User: The target is translation initiation factor IF-3 from Planctomycetota, possibly a single domain of it: MSEQTKYRVIDRPGPGEVRLIDEEGQQVGVLGRSEALDLATDRDLDLVELNPNTDPPLCKLMDYGKFKYDQSKNAKQTQKVRKVKEVKLRPKTEKHDFDVKLKRARKFIEEGHKVLVTMVYRGREQRHPEIGREVLLRFFEEMEDLAKMEREPLQEARNRMAMVLAKKK

The starting binder is a nanobody, numbered sequentially along its chain: QVQLVETGGGLVQPGGSLKLSCAASGSTSSIISMGWYRQAPGKQRELVATMTSGGVTDSEDSVKGRFTISRDNAKNTVYLQMNSLKPEDTAVYYCNAGLRGGGGDRYWGQGTQVTVSS

Structure prediction before any mutation:
Amino acid sequence: MSEQTKYRVIDRPGPGEVRLIDEEGQQVGVLGRSEALDLATDRDLDLVELNPNTDPPLCKLMDYGKFKYDQSKNAKQTQKVRKVKEVKLRPKTEKHDFDVKLKRARKFIEEGHKVLVTMVYRGREQRHPEIGREVLLRFFEEMEDLAKMEREPLQEARNRMAMVLAKKK
Amino acid sequence: QVQLVETGGGLVQPGGSLKLSCAASGSTSSIISMGWYRQAPGKQRELVATMTSGGVTDSEDSVKGRFTISRDNAKNTVYLQMNSLKPEDTAVYYCNAGLRGGGGDRYWGQGTQVTVSS
């Protein structure tokens, strides 16, 4: 489901035959390619090659523009998969940066995503992980009106501590 | 403006108990968390325990199981119940509060001394 199906539209007459299915899904039979194209033209439809690897190739009459539109709409509806978005902080994150990151995290939660809030340490900051933990807790405090702490702050590496926030129910 | 006043400190023997209180006054409706920090002589101020307005708590590993943070249902006061006190708990204990939109900044009380000694 990661990609939309694309078919070849036959827009030129030529030799050979096709196995044709009409716009209502009924099998018309095996026709010459030019004959099938004429039929599509007469019905103001496209001649679309569904399977080029059969002999003769399988084709269908359809409005290909409408097909692509419907396929795009259905793919969007079926991609309601919640994702985990990451927001990174530093132990010395200043108020402005904190507020920018907070706004971003709140938006992700409102959109139904989980948020991985990661504290990144550099150099001597690694010796004082408690400072970053406090910043993570302050970040959660500002989000508690719409989020819950799904996973508490956990040291994931020497230079990294993270927590996971999710939308309240 | 929020004002915080700590009470309940004092001298206690090892193994004893104390209960600290912190009364908040002023614009208390904007408080989103309250907590306790401590500072021992020659050391940096460190987190002891916090509680969010939603009741989520966190505490330092060395005090887990011994210290309990709680609050008054009438609001405006947070407590720290300290049990099984040890000499290393000796410090000035500070109440603090976080306000909505404060960007992680804290408001602090004046502190109350806790001394654990034989």

Reply: Every structure and binding outcome here is a computed prediction, with nothing measured experimentally.

User: The first candidate puts arginine in place of Gly103 and tyrosine in place of Arg106, in the binder's CDR3. Gly103 grazes the target's Lys95, Phe98, Asp99 and Glu142; Arg106 forms a salt bridge with Glu141 and lies against Arg138. Does it bind better?

Reply: No, it is predicted to bind far worse, with no reliable pose. Tyrosine cannot keep the salt bridge, which may matter, but either edit could be responsible.

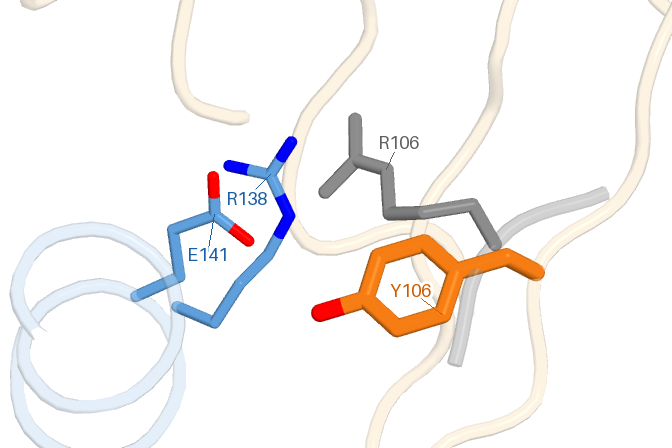
Tyrosine in place of Arg106, overlaid on the earlier pose near Arg138 and Glu141, with the old side chain gray, the new one orange and target residues blue. Here and below, any dashes link polar atoms that lie close in one sampled model; only those that persist from model to model count as bonds in the text.

User: Tell me if histidine in place of Ile32 compromises binding. This CDR1 isoleucine rests against the target's Glu141 and Glu142.

Reply: Yes, predicted binding is severely compromised, and no dependable complex emerges. A flat, polar ring may fit poorly where isoleucine meets the glutamates' carbon stems.

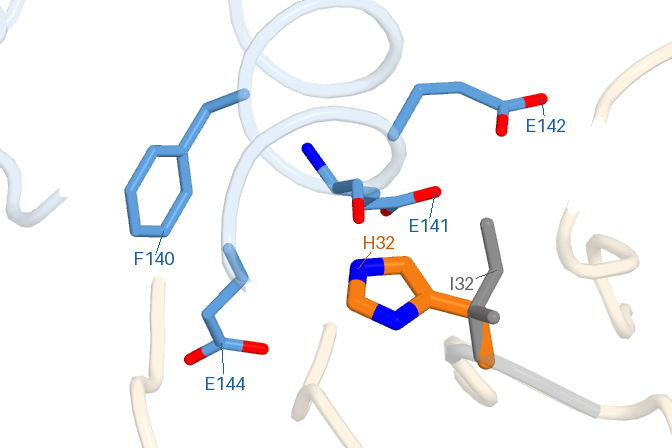
Histidine in place of Ile32, overlaid on the earlier pose near the target's Glu141 and Glu142.

User: Tell me whether serine in place of Val56, with tyrosine in place of Asp58, affects binding. In CDR2, Val56 touches the target's Phe140, while Asp58 pairs with Arg133 and touches Leu137.

Reply: It doesn't appear to: the prediction is about level, so the starting design remains the incumbent, the best so far. Ser56 still touches Phe140 and hydrogen-bonds to Glu144. Tyr58 hydrogen-bonds to Arg133 and lies against it, Leu137 and Glu152. The binder's Glu60 and Lys64 gain salt bridges to Arg133 and Glu152, respectively. Gains and losses may cancel.

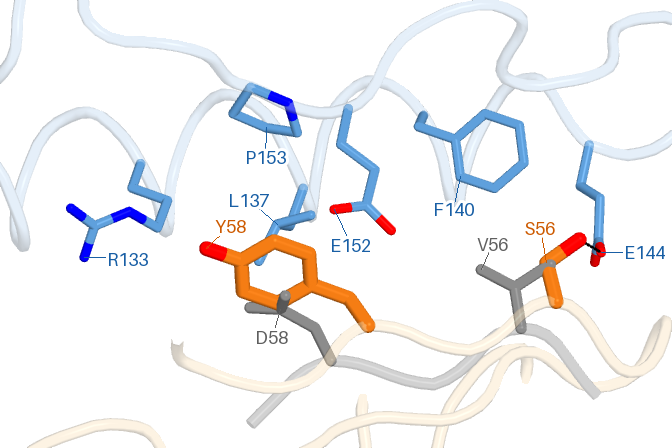
Serine in place of Val56 and tyrosine in place of Asp58, with the target's Arg133, Leu137, Phe140, Glu144 and Glu152.

User: Does serine in place of Gly103, with lysine in place of Gly104, improve binding? Both glycines brush the target's Phe98 and Glu142, and Gly104 also brushes Arg138.

Reply: No, modelled binding falls sharply, leaving no trustworthy pose. Lysine might be repelled by Arg138, though the edits cannot be separated.

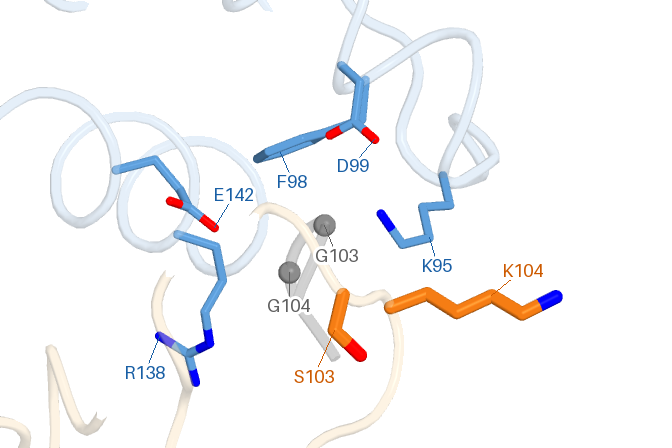
Serine in place of Gly103 and lysine in place of Gly104, overlaid on the earlier pose near the target's Phe98, Arg138 and Glu142.

User: Tell me if aspartate in place of Gly54, with leucine in place of Gly103, compromises binding. Gly54, in CDR2, hydrogen-bonds through its backbone to the target's Glu144; Gly103 makes only glancing contacts.

Reply: Yes, binding is predicted to suffer, and the pose is uncertain. A side chain at 54 might disturb that backbone bond, but the leucine could also contribute.

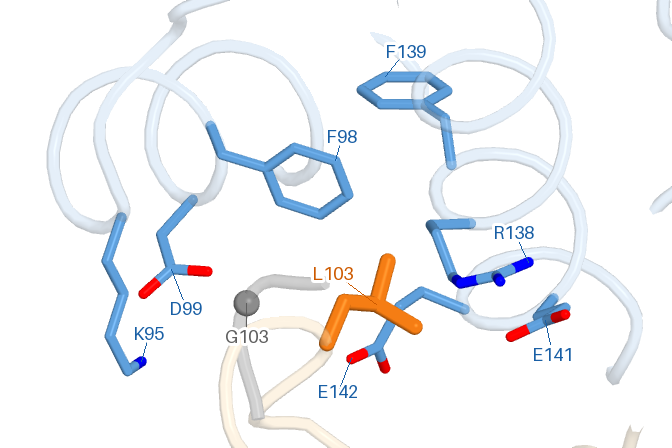
Leucine in place of Gly103, overlaid on the earlier pose near the target's Lys95, Phe98, Asp99 and Glu142.

User: Tell me whether isoleucine in place of Thr52, with lysine in place of Gly54, affects binding. Both CDR2 residues hydrogen-bond to the target's Glu144, and Thr52 also sits against Phe140.

Reply: It seems to: computed binding weakens greatly, with no settled pose. Isoleucine lacks threonine's hydroxyl, and lysine, despite complementing the glutamate's charge, may distort the loop.

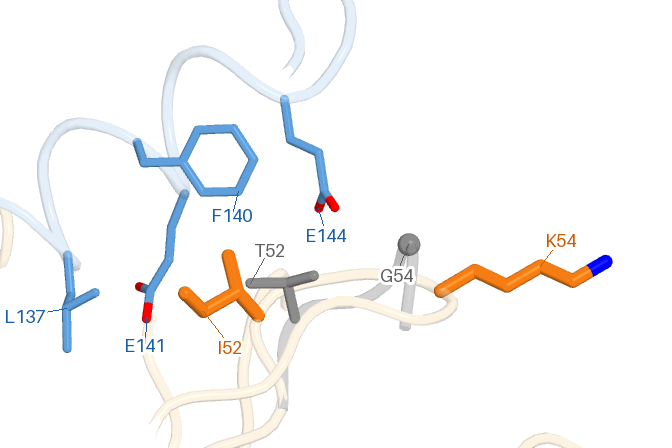
Isoleucine in place of Thr52 and lysine in place of Gly54, overlaid on the earlier pose near the target's Phe140 and Glu144.

User: Does aspartate in place of Ser53, with alanine in place of Gly54, improve binding? Ser53 only skims the target's Glu144, beside Gly54's backbone bond.

Reply: No, the prediction is much worse and gives no reliable placement. Aspartate may repel Glu144, or even a methyl group at 54 may be too much.

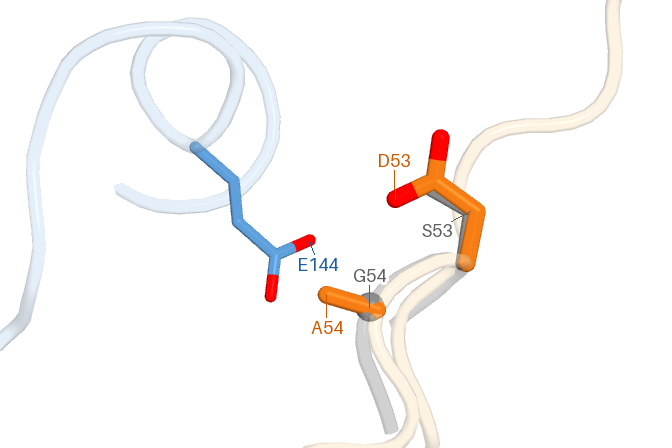
Aspartate in place of Ser53 and alanine in place of Gly54, overlaid on the earlier pose near the target's Glu144.

User: Tell me if arginine in place of Ser53, which skims Glu144, compromises binding on its own.

Reply: Yes, predicted binding drops steeply, and the pose is unresolved. Opposite charge alone is not enough; arginine may be too long or too polar here.

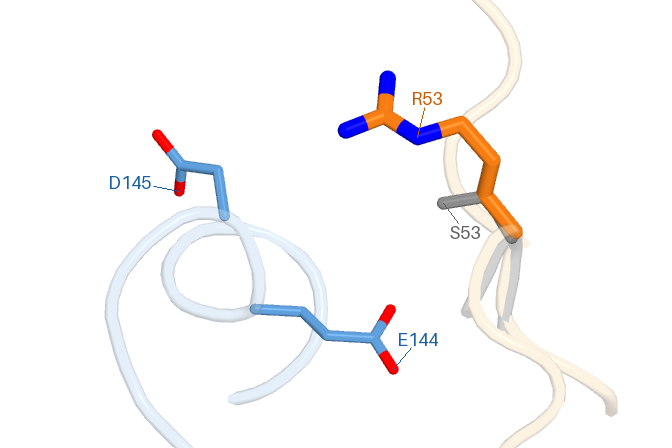
Arginine in place of Ser53, overlaid on the earlier pose near the target's Glu144 and Asp145.

User: Tell me whether valine in place of that same lightly touching Ser53 affects binding.

Reply: It seems to: predicted binding improves, making this the incumbent. Val53 still only skims Glu144, so its own contacts don't explain the gain. However, the binder's Arg100 gains a salt bridge to the target's Asp145. A compact, branched side chain may help position the loops.

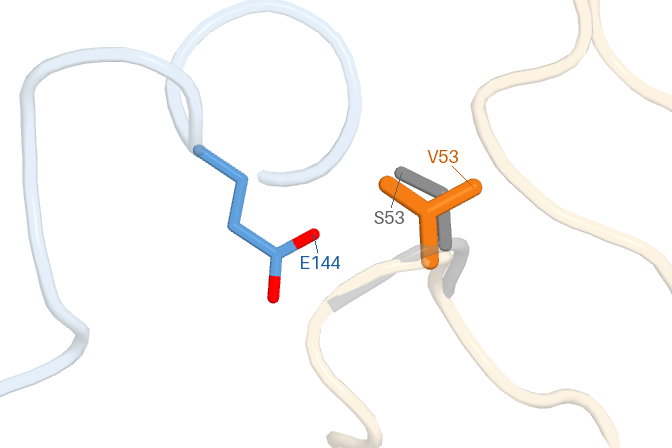
Valine in place of Ser53, beside the target's Glu144.

User: On that incumbent, does aspartate in place of Gly104 improve binding? The glycine brushes the target's Phe98, Arg138 and Glu142.

Reply: No, it is expected to bind far worse, without a credible pose. Although Arg138 is close, a negative charge may be unwelcome beside Phe98 and Glu142.

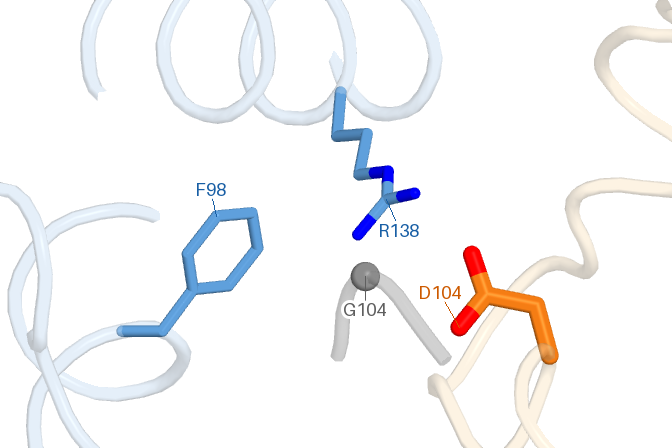
Aspartate in place of Gly104, overlaid on the earlier pose near the target's Phe98 and Arg138.

User: Tell me if asparagine in place of both Val53 and Arg100 compromises binding. Val53 skims the target's Glu144, and Arg100, in CDR3, pairs with Asp145.

Reply: Yes, heavily, in the prediction, and no firm pose remains. The candidate gives up both the helpful valine and the salt bridge; either loss could matter.

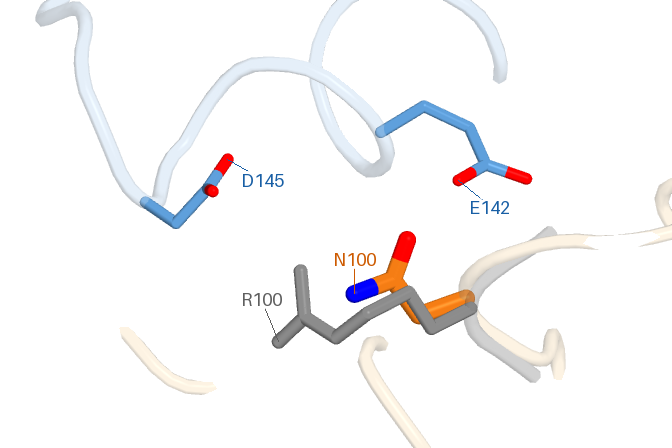
Asparagine in place of Arg100, overlaid on the earlier pose near the target's Glu142 and Asp145.

User: Tell me whether glycine in place of Ser33, with glutamate in place of Gly55, affects binding. Ser33, in CDR1, touches and hydrogen-bonds to the target's Glu141; Gly55, in CDR2, grazes Glu144.

Reply: It seems to: modelled binding is much weaker, with no dependable pose. Removing the hydroxyl and adding an acid near Glu144 are both plausible causes.

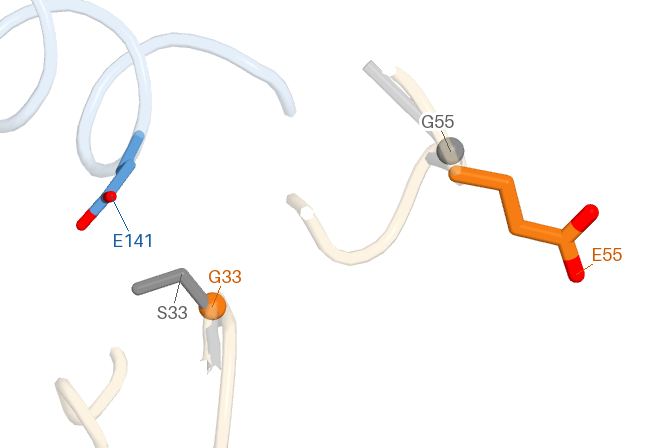
Glycine in place of Ser33 and glutamate in place of Gly55, overlaid on the earlier pose with the target's Glu141.

User: Does tyrosine in place of Asp58, with asparagine in place of Gly104, improve binding? Asp58 pairs with the target's Arg133 and touches Leu137; Gly104 brushes Phe98, Arg138 and Glu142.

Reply: Yes, predicted binding goes up, and both edits join the incumbent. Tyr58 lies against Arg133 and Leu137, and Asn104 against Phe98 and Val135. The backbones of the binder's Leu99, Gly103 and Asp105 now hydrogen-bond to Arg138, though its framework Tyr37 loses a hydrogen bond to Glu134. A neutral amide may let CDR3 settle around Arg138, but the tyrosine could share the credit.

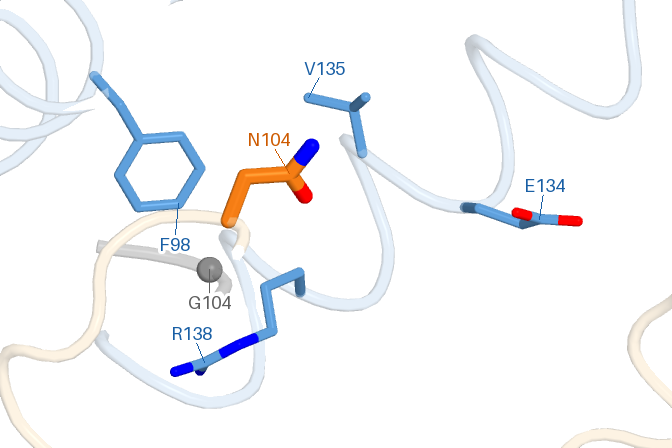
Asparagine in place of Gly104, with the target's Phe98, Val135 and Arg138.

User: Tell me if tryptophan in place of Gly103, with tyrosine in place of Asn104, compromises binding. Gly103's backbone now bonds to the target's Arg138, and Asn104 touches Phe98 and Val135.

Reply: Yes, computed binding is weaker. Trp103 meets Phe98 and Tyr104 meets Lys95, but the old contacts at both positions go. The binder's Asp105 also loses its bond to Arg138, and Tyr37 leaves Glu134. Adjacent large rings may pull the loop out of position.

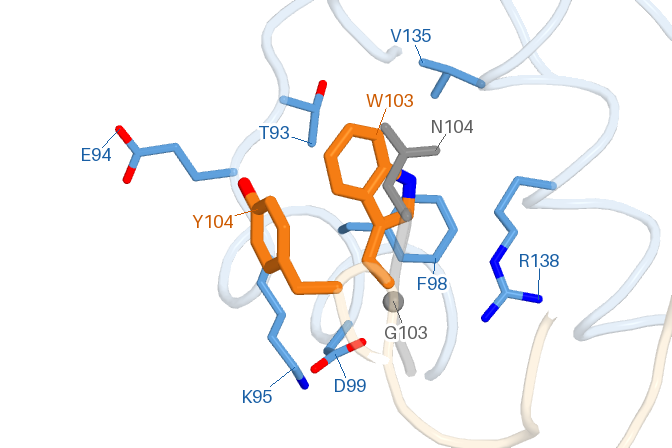
Tryptophan in place of Gly103 and tyrosine in place of Asn104, with the target's Lys95, Phe98, Val135 and Arg138.

User: Tell me whether tryptophan in place of Val56, with phenylalanine in place of Gly103, affects binding. Val56 touches the target's Phe140, and Gly103 has its backbone bond to Arg138.

Reply: It seems to: predicted binding improves, and this candidate becomes the incumbent. Trp56 spreads across Leu137, Phe140, Met149 and Glu152, while Phe103 rests on Glu94, Lys95 and Phe98. Tyr37 regains its hydrogen bond to Glu134. The backbone bonds from the binder's positions 102, 103 and 105 go, as does Asn104's contact with Phe98. Burying more nonpolar surface probably outweighs those losses, though neither ring can be credited alone.

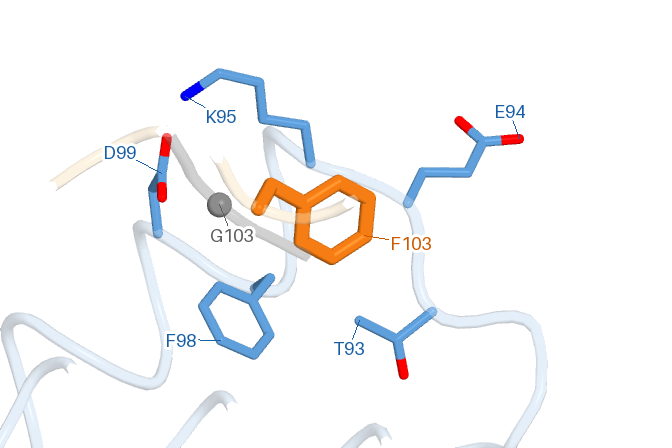
Phenylalanine in place of Gly103, with the target's Glu94, Lys95 and Phe98.

User: Does aspartate in place of Ser33, with lysine in place of Arg106, improve binding? Ser33 hydrogen-bonds to the target's Glu141, and Arg106 forms a salt bridge with it, close to Arg138.

Reply: No, predicted binding is far worse, and the binder adopts a different pose. Asp33 touches the target's Val84, while Lys106 grazes Ser2 and Glu3. Aspartate would probably repel Glu141 at the original site, and lysine may not reproduce arginine's hold on it.

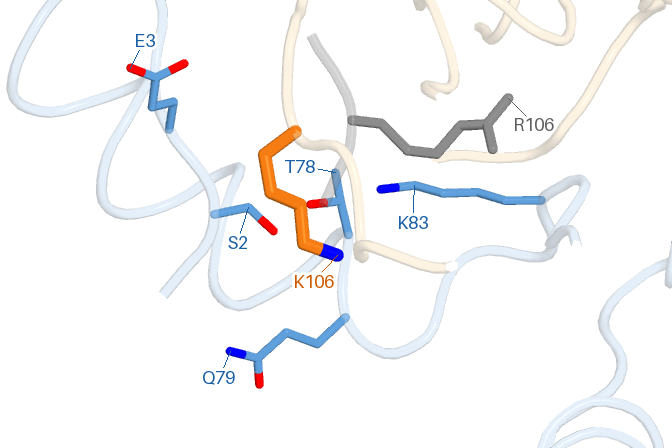
Lysine in place of Arg106, with the old binder laid onto the new pose near the target's Ser2 and Glu3.

User: Tell me if isoleucine in place of Gly54, with valine in place of Gly101, compromises binding. Their backbones hydrogen-bond to the target's Glu144 and Glu142, respectively.

Reply: Yes, expected binding falls drastically, with no reliable pose. Branched side chains restrict the backbone and may prevent the close approach these glycines allow.

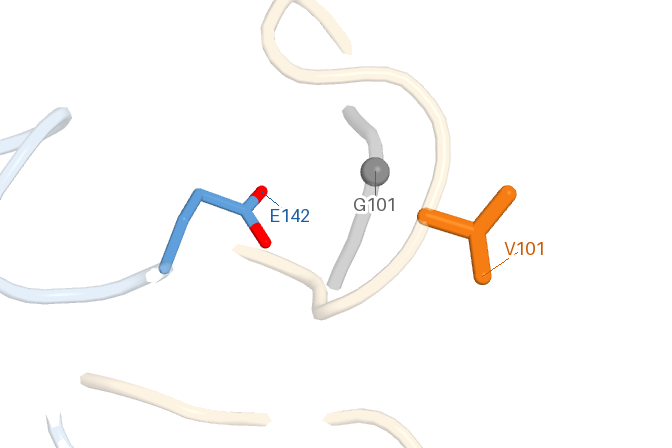
Valine in place of Gly101, overlaid on the earlier pose near the target's Glu142.

User: Tell me whether tyrosine in place of Thr52 affects binding. The threonine touches the target's Phe140 and Glu144 and hydrogen-bonds to the latter.

Reply: It seems to: modelled binding weakens. Tyr52 touches Phe140, Glu141 and Glu144 but loses the hydrogen bond. The binder's Lys64 gains a salt bridge to Glu152, while Tyr37 loses its hydrogen bond to Glu134. A short side chain probably places its hydroxyl better here.

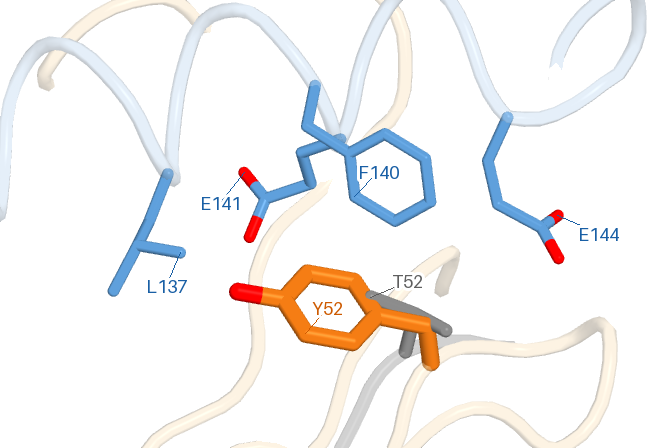
Tyrosine in place of Thr52, with the target's Phe140, Glu141 and Glu144.

User: Which design comes out best overall?

Reply: The incumbent carrying Val53, Trp56, Tyr58, Phe103 and Asn104. It is predicted to bind far better than the start, with a confidently modelled interface: QVQLVETGGGLVQPGGSLKLSCAASGSTSSIISMGWYRQAPGKQRELVATMTVGGWTYSEDSVKGRFTISRDNAKNTVYLQMNSLKPEDTAVYYCNAGLRGGFNDRYWGQGTQVTVSS

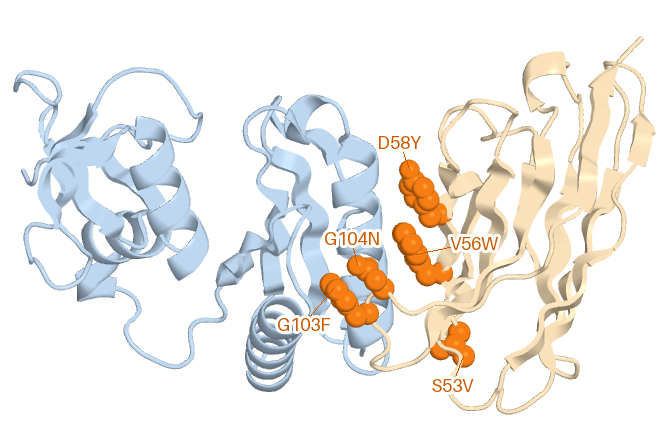
The whole final complex, with the target pale blue, the binder pale orange and side chains that differ from the start as orange spheres.

User: What does this target want from a binder?

Reply: The predictions favor keeping a polar core against the target's helix from Arg133 to Glu144. The binder's Ser33 and Arg106 hold Glu141, Thr52 and the Gly54 backbone hold Glu144, and the Gly101 backbone holds Glu142. Ile32 rests against Glu141 and Glu142. From the framework, Tyr37 and Leu47 meet Glu134, and Glu60 pairs with Arg133.

Around that core, they favor aromatic rings: tryptophan at binder position 56 over the target's Leu137, Phe140 and Met149, tyrosine at 58 against Arg133 and Leu137, and phenylalanine at 103 against Lys95 and Phe98. Compact valine suits 53, and neutral asparagine appears to suit 104. Of these gains, only the valine's is isolated.

They disfavor histidine at 32, tyrosine at 52, arginine at 53 and aspartate at 104. With less certainty, because the edits come in pairs, they also disfavor replacing Ser33, Gly54, Gly101 or Arg106, adding acids near Glu141 or Glu144, and placing large rings at both 103 and 104.